# Substitutions in a nanobody against a DUF2147 protein

Our target was a DUF2147 domain-containing protein from Mucilaginibacter, possibly a single domain of it. The site comprised a set of strands, their neighbouring loops and a helical stretch near the C-terminus.

The target sequence: MEKLLTLRGLGITLLLTLFAANGIATSSNCDQIIGTWMGSEKNIVVQVYKDGDSFKASIVWFDDSDDKSKPMDTRLDYKNPDKSLRTRKVLGMQVLKNLEYNTSSNSWENGVIYDAKNGHEWNSCASIDKEGILKVTGYWHFKFIGKSIKFNRISSSDRLLTSR

The starting nanobody: EVQLVESGGGLVQPGGSLRLSCAASGFTFSNALMYWVRQAPGKGLEWVSEIAIVGTETKYPDSVKGRFTISRDNAKNTLYLQMNSLRPEDTAVYYCAKLVFRPSGTTLDYRGQGTLVTVSS

Computed backbone of the complex, before any changes:
């Protein structure tokens, strides 16, 4: 096996070099959305993850200080138009799905965002700017009329450690 | 009340292996970002690994990458750290930690007793 590769000499070596360079840029770009993201208003955290050929996001935290009698892990999706889903918890719920990376635009497209506050689904797209800020847009028909939420990445290396 | 109970530490020779466990309770484990952190004698805390709510999304610092593997069993509320090719500089108390989000920022909550790993010939 290696003898066959060495028989192809410099051509095989150059091919592996070129292949590695090309593969790095493509793979890194589509997976940039994966991570833990805090909304710019600092009231929600979502985790974005890959599922097959698309990306999803789930709520991993939200600010529950508006009602001390309803802790975060007890709040339900009670406005859902499907009555059978009204008993599901908001914490852990998928709020973003079907995002597909588009290499031409360097963006994630054709997604769906669910707004539990109003019980509505919207079309969704996302992009990351040069400062690393994730912008998720929910829209009905035209993107420029949609509403956007910005998210900052939460990094492991920058976290403050709490003492007991 | 959140509880994190670490186990599996011990004395091991360089090049050896250990598997740490962390039993978690008092929160929705399947929706928590979990970490292993360690503290060597006389030093500050160092994060060692991170695992997302899905078990396939993991991160490691260069100091342990390729030697340590974090995993989780959400059905058993248990976090694991498989440590291979252990080195003397891995000697530390190891804690599992839960990421805590606040408007003021994020912090790691490592409230367990930890488990001591000693790597020495």
């Amino acid at each position: 096996m290696e003898k066959l590769l060495t028989l192809r000499g410099l051509g095989i070596t150059l091919l592996l070099t070129l292949f590695a360079a090309n593969g790095i840029a493509t793979s890194s770009n589509c997976d940039q959305i994966i991570g833990t993201w805090m909304g710019s208003e600092k009231n929600i955290v979502v985790q974005v993850y890959k599922d097959g050929d698309s990306f999803k996001a789930s709520i991993v935290w939200f600010d529950d200080s508006d009602d001390k009698s309803k802790p975060m892990d007890t709040r339900l999706d009670y406005k859902n138009p499907d009555k059978s889903l009204r008993t599901r918890k908001v914490l852990g719920m998928q709020v973003l799905k079907n995002l597909e990376y588009n290499t031409s635009s360097n963006s994630w497209e054709n997604g769906v965002i669910y707004d539990a506050k109003n019980g509505h689904e919207w079309n969704s797209c996302a992009s990351i700017d040069k400062e690393g800020i994730l912008k998720v847009t929910g829209y009905w028909h035209f993107k420029f009329i949609g509403k956007s939420i910005k998210f900052n990445r939460i990094s492991s290396s920058d976290r403050l450690l709490t003492s007991r | 009340e959140v509880q994190l109970v670490e186990s599996g530490g011990g004395l091991v020779q360089p090049g050896g292996s250990l598997r740490l466990s962390c039993a978690a309770s008092g929160f929705t484990f399947s929706n928590a970002l979990m970490y292993w952190v360690r503290q060597a004698p006389g030093k500050g805390l160092e994060w060692v690994s991170e695992i997302a709510i899905v078990g396939t999304e993991t991160k490691y610092p260069d100091s342990v990458k390729g030697r340590f593997t974090i995993s989780r069993d959400n059905a058993k509320n248990t976090l694991y750290l498989q440590m291979n090719s252990l080195r003397p500089e891995d000697t530390a108390v190891y804690y599992c930690a839960k990421l805590v989000f606040r408007p003021s920022g994020t912090t790691l909550d490592y409230r367990g007793q930890g488990t001591l790993v000693t790597v020495s010939s």

Every effect on binding described here, like every structure, was computed rather than measured. Numbering runs sequentially along each chain, without an antibody scheme. Each design was made from the best one so far, which we will call the baseline.

## Glu50Ser

We began in the binder's CDR2, where Glu50 hydrogen-bonded to target Ser156 and formed a salt bridge with target Arg159. With serine, predicted binding deteriorated sharply against the baseline, so glutamate stayed. No reliable pose emerged; serine was perhaps too short to reach this polar stretch.

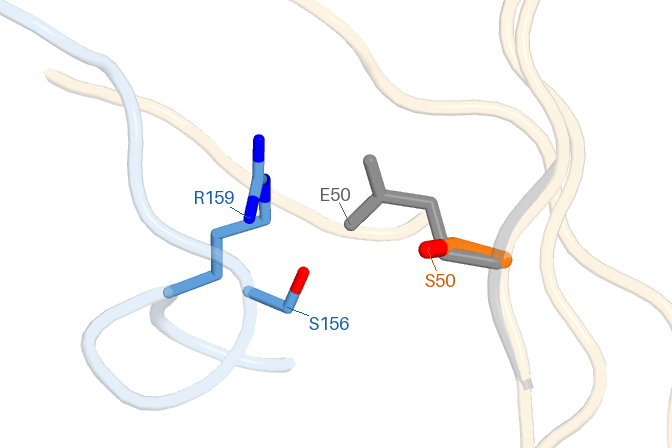
Glu50Ser laid onto the earlier pose, with the old side chain gray, the new one orange, and target Ser156 and Arg159 blue. These views use one predicted model apiece and draw its polar contacts as dashes; the text follows the consensus of the predictions, so the two can differ.

## Asn31Asp

Asn31, in CDR1, hydrogen-bonded to the backbone of target Ile59 and rested against Val60, Leu91 and Gly92. Were aspartate adopted, the prediction ran, the target would be held more weakly, and it was set aside. The complex could not be placed with confidence, but a negative charge probably suited this greasy patch poorly.

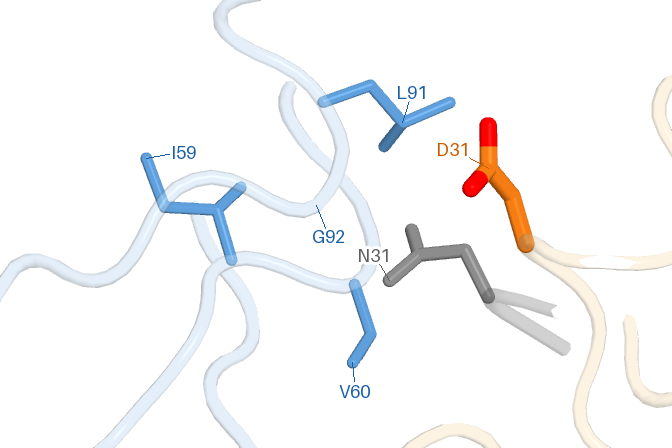
Asn31Asp beside target Ile59, Val60, Leu91 and Gly92.

## Arg102Met

In CDR3, Arg102 only grazed target Met38 and Trp61. For methionine, the model returned essentially unaltered binding, and the baseline stood. Methionine grazed the same pair, suggesting a peripheral position, although binder Asn31 lost its contacts with target Ile59, Val60 and Leu91.

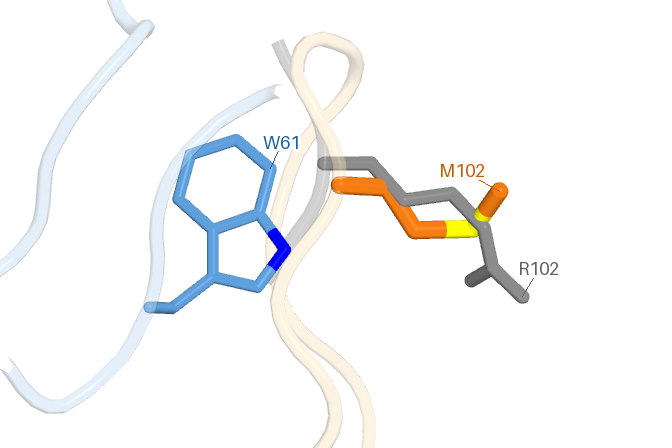
Arg102Met beside target Trp61.

## Leu33Ser

Leu33 of CDR1 lay against Thr36 and Val60 on the target's strands. After the change to serine, predicted affinity was lower, and leucine remained. There was no dependable pose to inspect, but a small polar side chain would plausibly leave that surface uncovered.

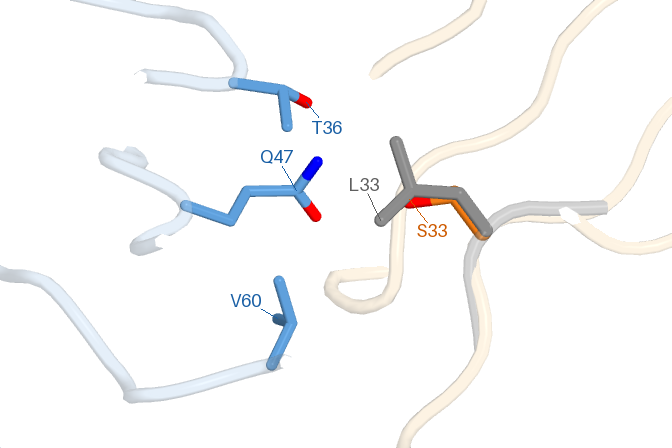
Leu33Ser laid onto the earlier pose, with target Thr36, Gln47 and Val60.

## Pro103Arg

Pro103, in CDR3, leaned on target Trp61. With arginine, predicted binding improved greatly, and this design became the baseline.

Arg103 formed a salt bridge with target Asp63 and a hydrogen bond to the backbone of target Glu41. Its long, positive side chain could reach partners unavailable to proline. That apparently outweighed the packing lost by binder Leu45 and Leu108 against target Leu161, and by binder Thr106 against target Ile154.

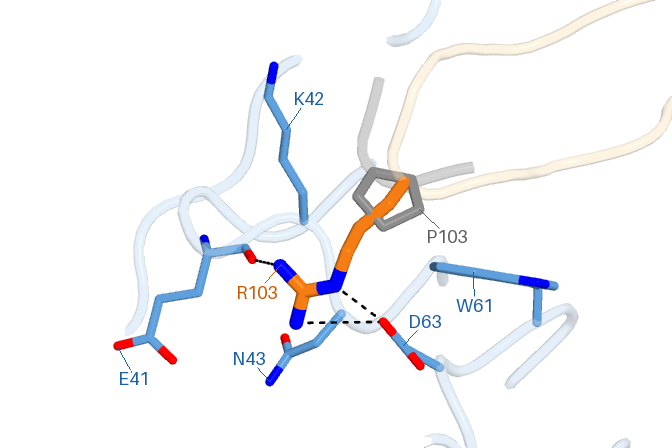
Pro103Arg among target Glu41, Lys42, Asn43, Trp61 and Asp63.

## Tyr110Asp

Tyr110, late in CDR3, now lay against target Arg164 and hydrogen-bonded to it through its own backbone. With aspartate in its place, the target was expected to be held more weakly, so tyrosine stayed.

You might expect an acid to pair with that arginine, yet Asp110 found no lasting partner. Binder Glu57 gained packing against target Tyr49, and binder Thr107 gained hydrogen bonds to target Thr162, evidently without compensating.

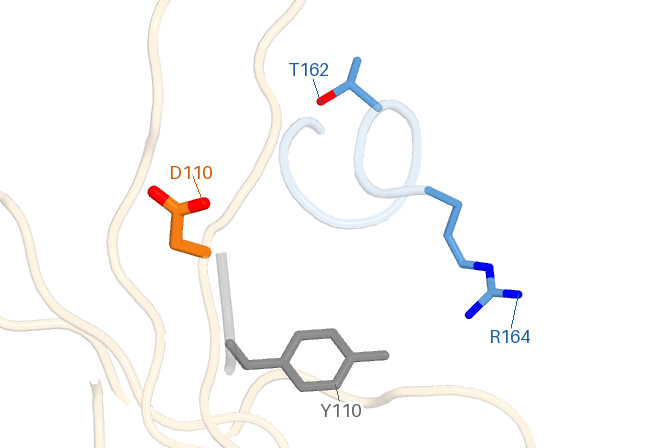
Tyr110Asp beside target Thr162 and Arg164.

## Thr106Ala

Thr106 of CDR3 merely brushed target Ile154 and Arg159. The model's answer for alanine was improved binding, and the substitution was carried forward.

Ala106 itself only skimmed target Ile154, Leu160 and Ser163. Elsewhere, binder Glu50 gained a hydrogen bond to target Ser157 and binder Leu108 regained target Leu161, while binder Tyr110 stopped packing against target Arg164. The smaller residue may have let its neighbours settle against the target's helix.

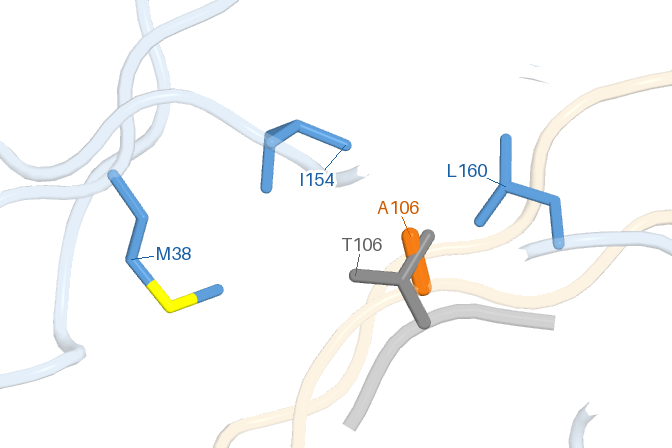
Thr106Ala with target Met38, Ile154 and Leu160.

## Phe101Arg

Phe101, also in CDR3, nestled among target Thr36, Val45, Val60, Trp61 and Ile154. After arginine replaced it, computed affinity was far lower, and the design was dropped. No trustworthy pose remained. Most likely this largely hydrophobic pocket needed the ring and could not accommodate a buried charge.

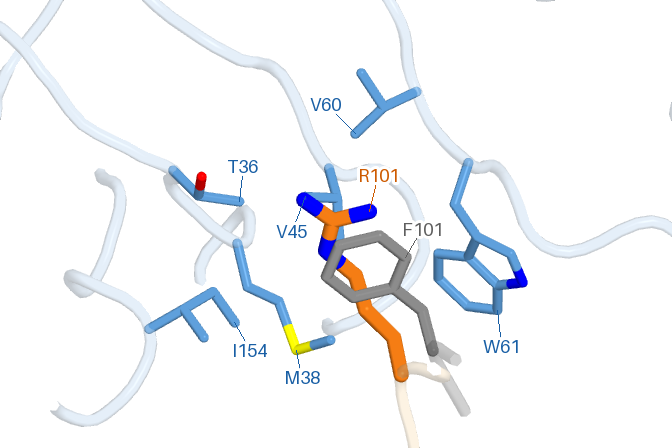
Phe101Arg laid onto the earlier pose, with target Thr36, Met38, Val45, Val60, Trp61 and Ile154.

## Asn31Ala

Back in CDR1, Asn31 still hydrogen-bonded to the backbone of target Ile59 and touched Val60 and Leu91. With alanine, modelled binding improved over the baseline, and the substitution was kept.

Ala31 retained only target Leu91, while binder Glu50 switched its hydrogen bond from target Ser157 to Ser156. Why would less contact help? Perhaps asparagine's hydrogen bond never repaid the cost of stripping water from an amide beside hydrophobic residues, a cost aspartate would have raised.

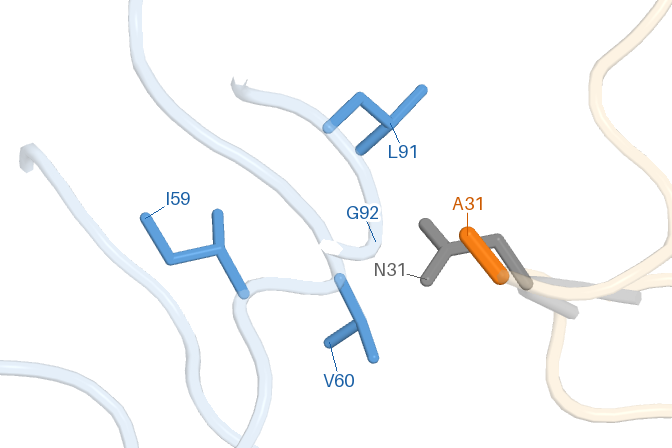
Asn31Ala beside target Ile59, Val60, Leu91 and Gly92.

## Ala31Val

That alanine's one partner was target Leu91. Were valine adopted, the target would be held about equally tightly, according to the prediction, so alanine stayed. Val31 touched the same leucine, and binder Glu50 lost its bond to target Ser156. The extra methyl groups seemingly found nothing more to cover.

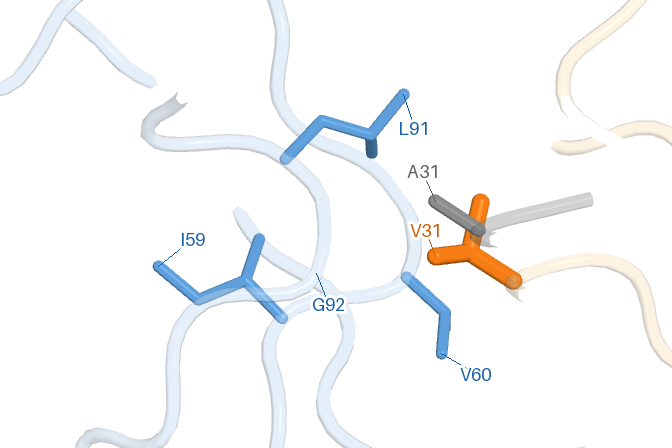
Ala31Val beside target Ile59, Val60, Leu91 and Gly92.

## Tyr110Phe

In this baseline, binder Tyr110 made only glancing contact with target Thr162 and Ser163. For phenylalanine, the model reported much the same binding, and tyrosine was retained.

Phe110 lay against target Arg164 and bonded to it through its backbone, while binder Glu50 moved from target Ser156 to Ser157. The tyrosine hydroxyl therefore looked dispensable.

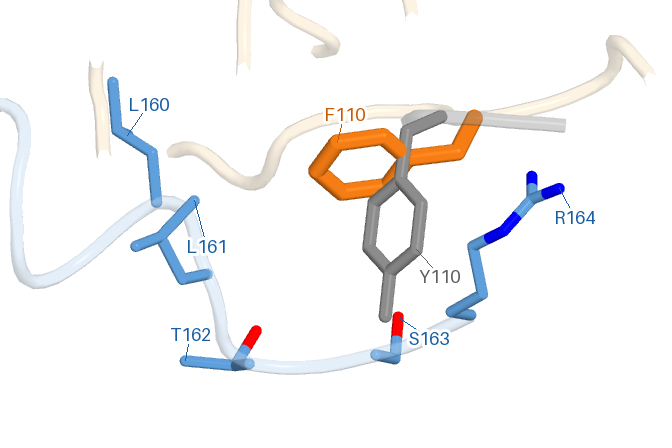
Tyr110Phe alongside target Leu160, Leu161, Thr162, Ser163 and Arg164.

## Leu33Ile

Binder Leu33 now touched target Thr36, Gln47 and Val60. After the change to isoleucine, predicted affinity was higher, giving us a new baseline.

Ile33 kept Thr36 and Gln47 but gave up Val60. The gains lay elsewhere: binder Tyr35 packed against and hydrogen-bonded to target Ser157, and framework Trp47 bonded to target Asp158, although binder Glu50 lost its bond to target Ser156. Isoleucine, branching nearer the backbone, may have adjusted the fit while preserving the hydrophobic cover that serine lacked.

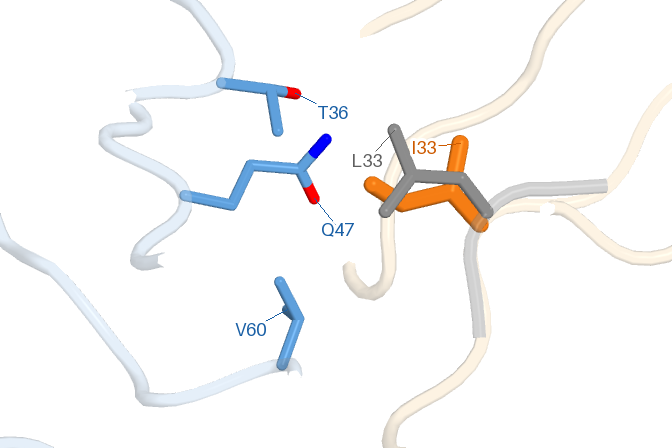
Leu33Ile against target Thr36, Gln47 and Val60.

## Arg103Pro

Binder Arg103 held its salt bridge to target Asp63, bonded to the Glu41 backbone and lay along Lys42. With proline restored, predicted binding held roughly steady against the baseline, which kept arginine.

Pro103 touched only target Trp61. The contacts did not explain why arginine's large earlier advantage had vanished; possibly the intervening substitutions had made the interface less dependent on it.

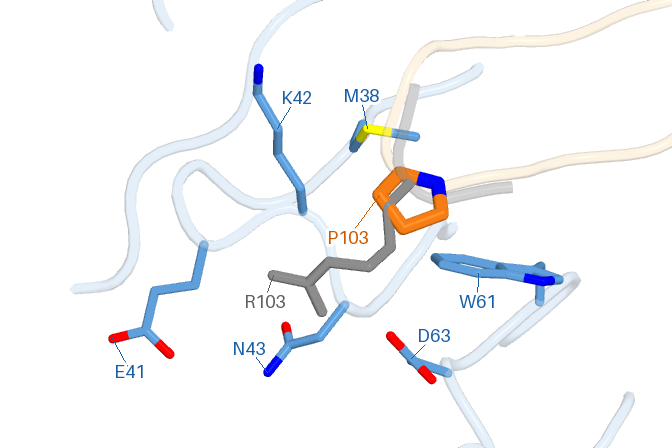
Arg103Pro among target Met38, Glu41, Lys42, Asn43, Trp61 and Asp63.

## Arg103Tyr

The same arginine, engaging target Glu41, Lys42 and Asp63, was next exchanged for tyrosine. With that substitution, the target was predicted to be held more weakly, and arginine stayed.

Tyr103 touched only target Lys42, and the binder shifted on the target. Since proline had shed the salt bridge without penalty, the likelier trouble was fitting a bulky aromatic ring against these loops.

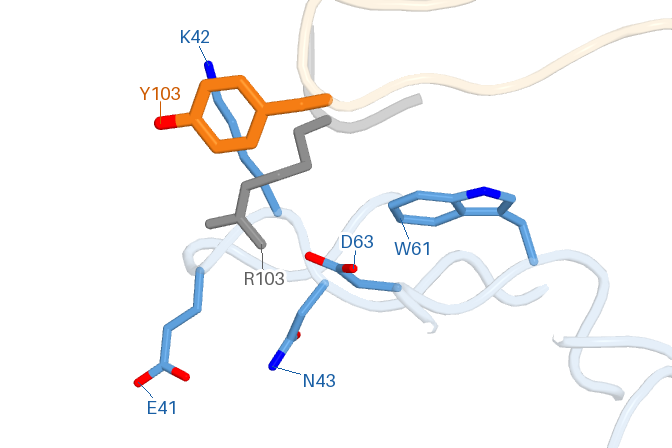
Arg103Tyr among target Glu41, Lys42, Asn43, Trp61 and Asp63.

## Tyr110Gln

Binder Tyr110 was again resting against target Arg164. For glutamine, the model gave practically unaltered binding, leaving the baseline in place.

Gln110 had no persistent target contact, just like aspartate before it. That suggested aspartate's penalty came from something other than losing the ring, perhaps its charge.

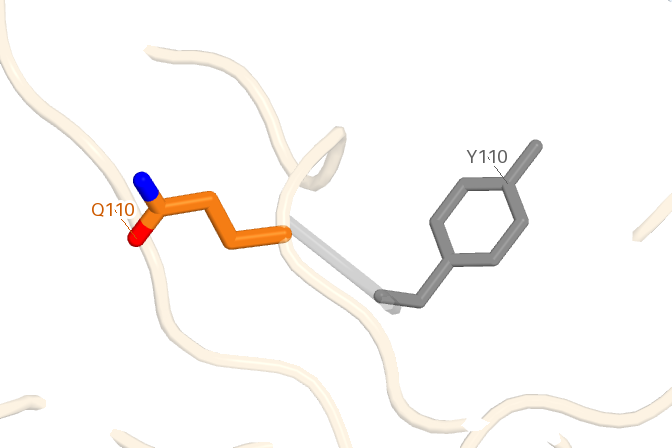
Tyr110Gln with the old binder laid onto the new pose and no target residue near enough to draw.

## Glu50Gln

Binder Glu50 at this stage hydrogen-bonded to target Ser157. After the change to glutamine, computed affinity was about the same, and glutamate remained.

Gln50 scarcely reached Ser157, while framework Leu45 picked up target Leu161. Set beside serine's result, this hinted that size mattered more than charge, though serine had been tested when the salt bridge to target Arg159 was still present.

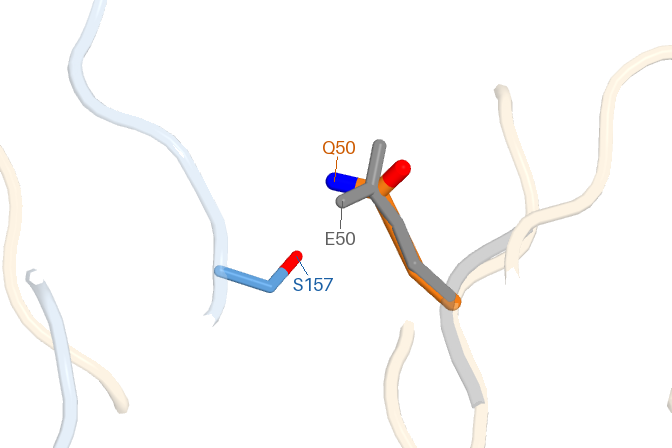
Glu50Gln beside target Ser157.

## Asn31Ala+Leu33Ile+Pro103Arg+Thr106Ala

The best design of the series carried these substitutions, and its predicted binding ranked far above the start, with a confidently modelled interface.

Its sequence: EVQLVESGGGLVQPGGSLRLSCAASGFTFSAAIMYWVRQAPGKGLEWVSEIAIVGTETKYPDSVKGRFTISRDNAKNTLYLQMNSLRPEDTAVYYCAKLVFRRSGATLDYRGQGTLVTVSS

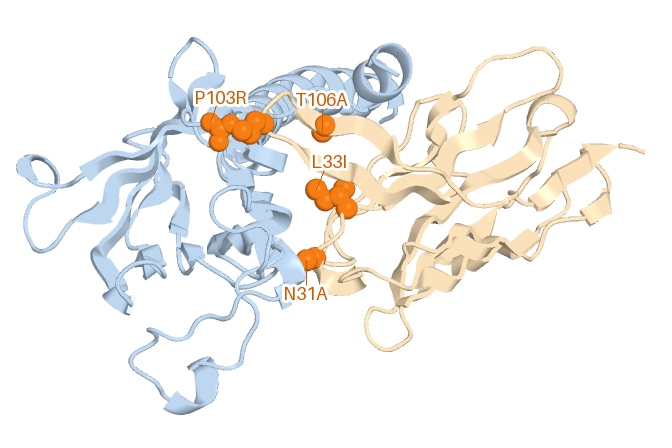
The whole final complex, with the target pale blue, the binder pale orange and side chains differing from the start as orange spheres.

So what did this target want? The predictions favored hydrophobic cover over its strands: phenylalanine at binder position 101 in the pocket around target Val45, Val60 and Trp61, and isoleucine at 33 against target Thr36 and Gln47. Beside target Leu91, they favored a small nonpolar residue at binder position 31.

Toward the target's helix, they favored alanine at binder position 106 and either glutamate or glutamine at 50, with binder Tyr35, Trp47 and Leu108 supplying contacts never tested by substitution. Arginine at 103 suited target Asp63, although proline eventually matched it, and position 110 accepted tyrosine, phenylalanine or glutamine.

The binder choices that the predictions disfavored were aspartate at 31 or 110, serine at 33, tyrosine at 103 and, most strongly, serine at 50 and arginine at 101.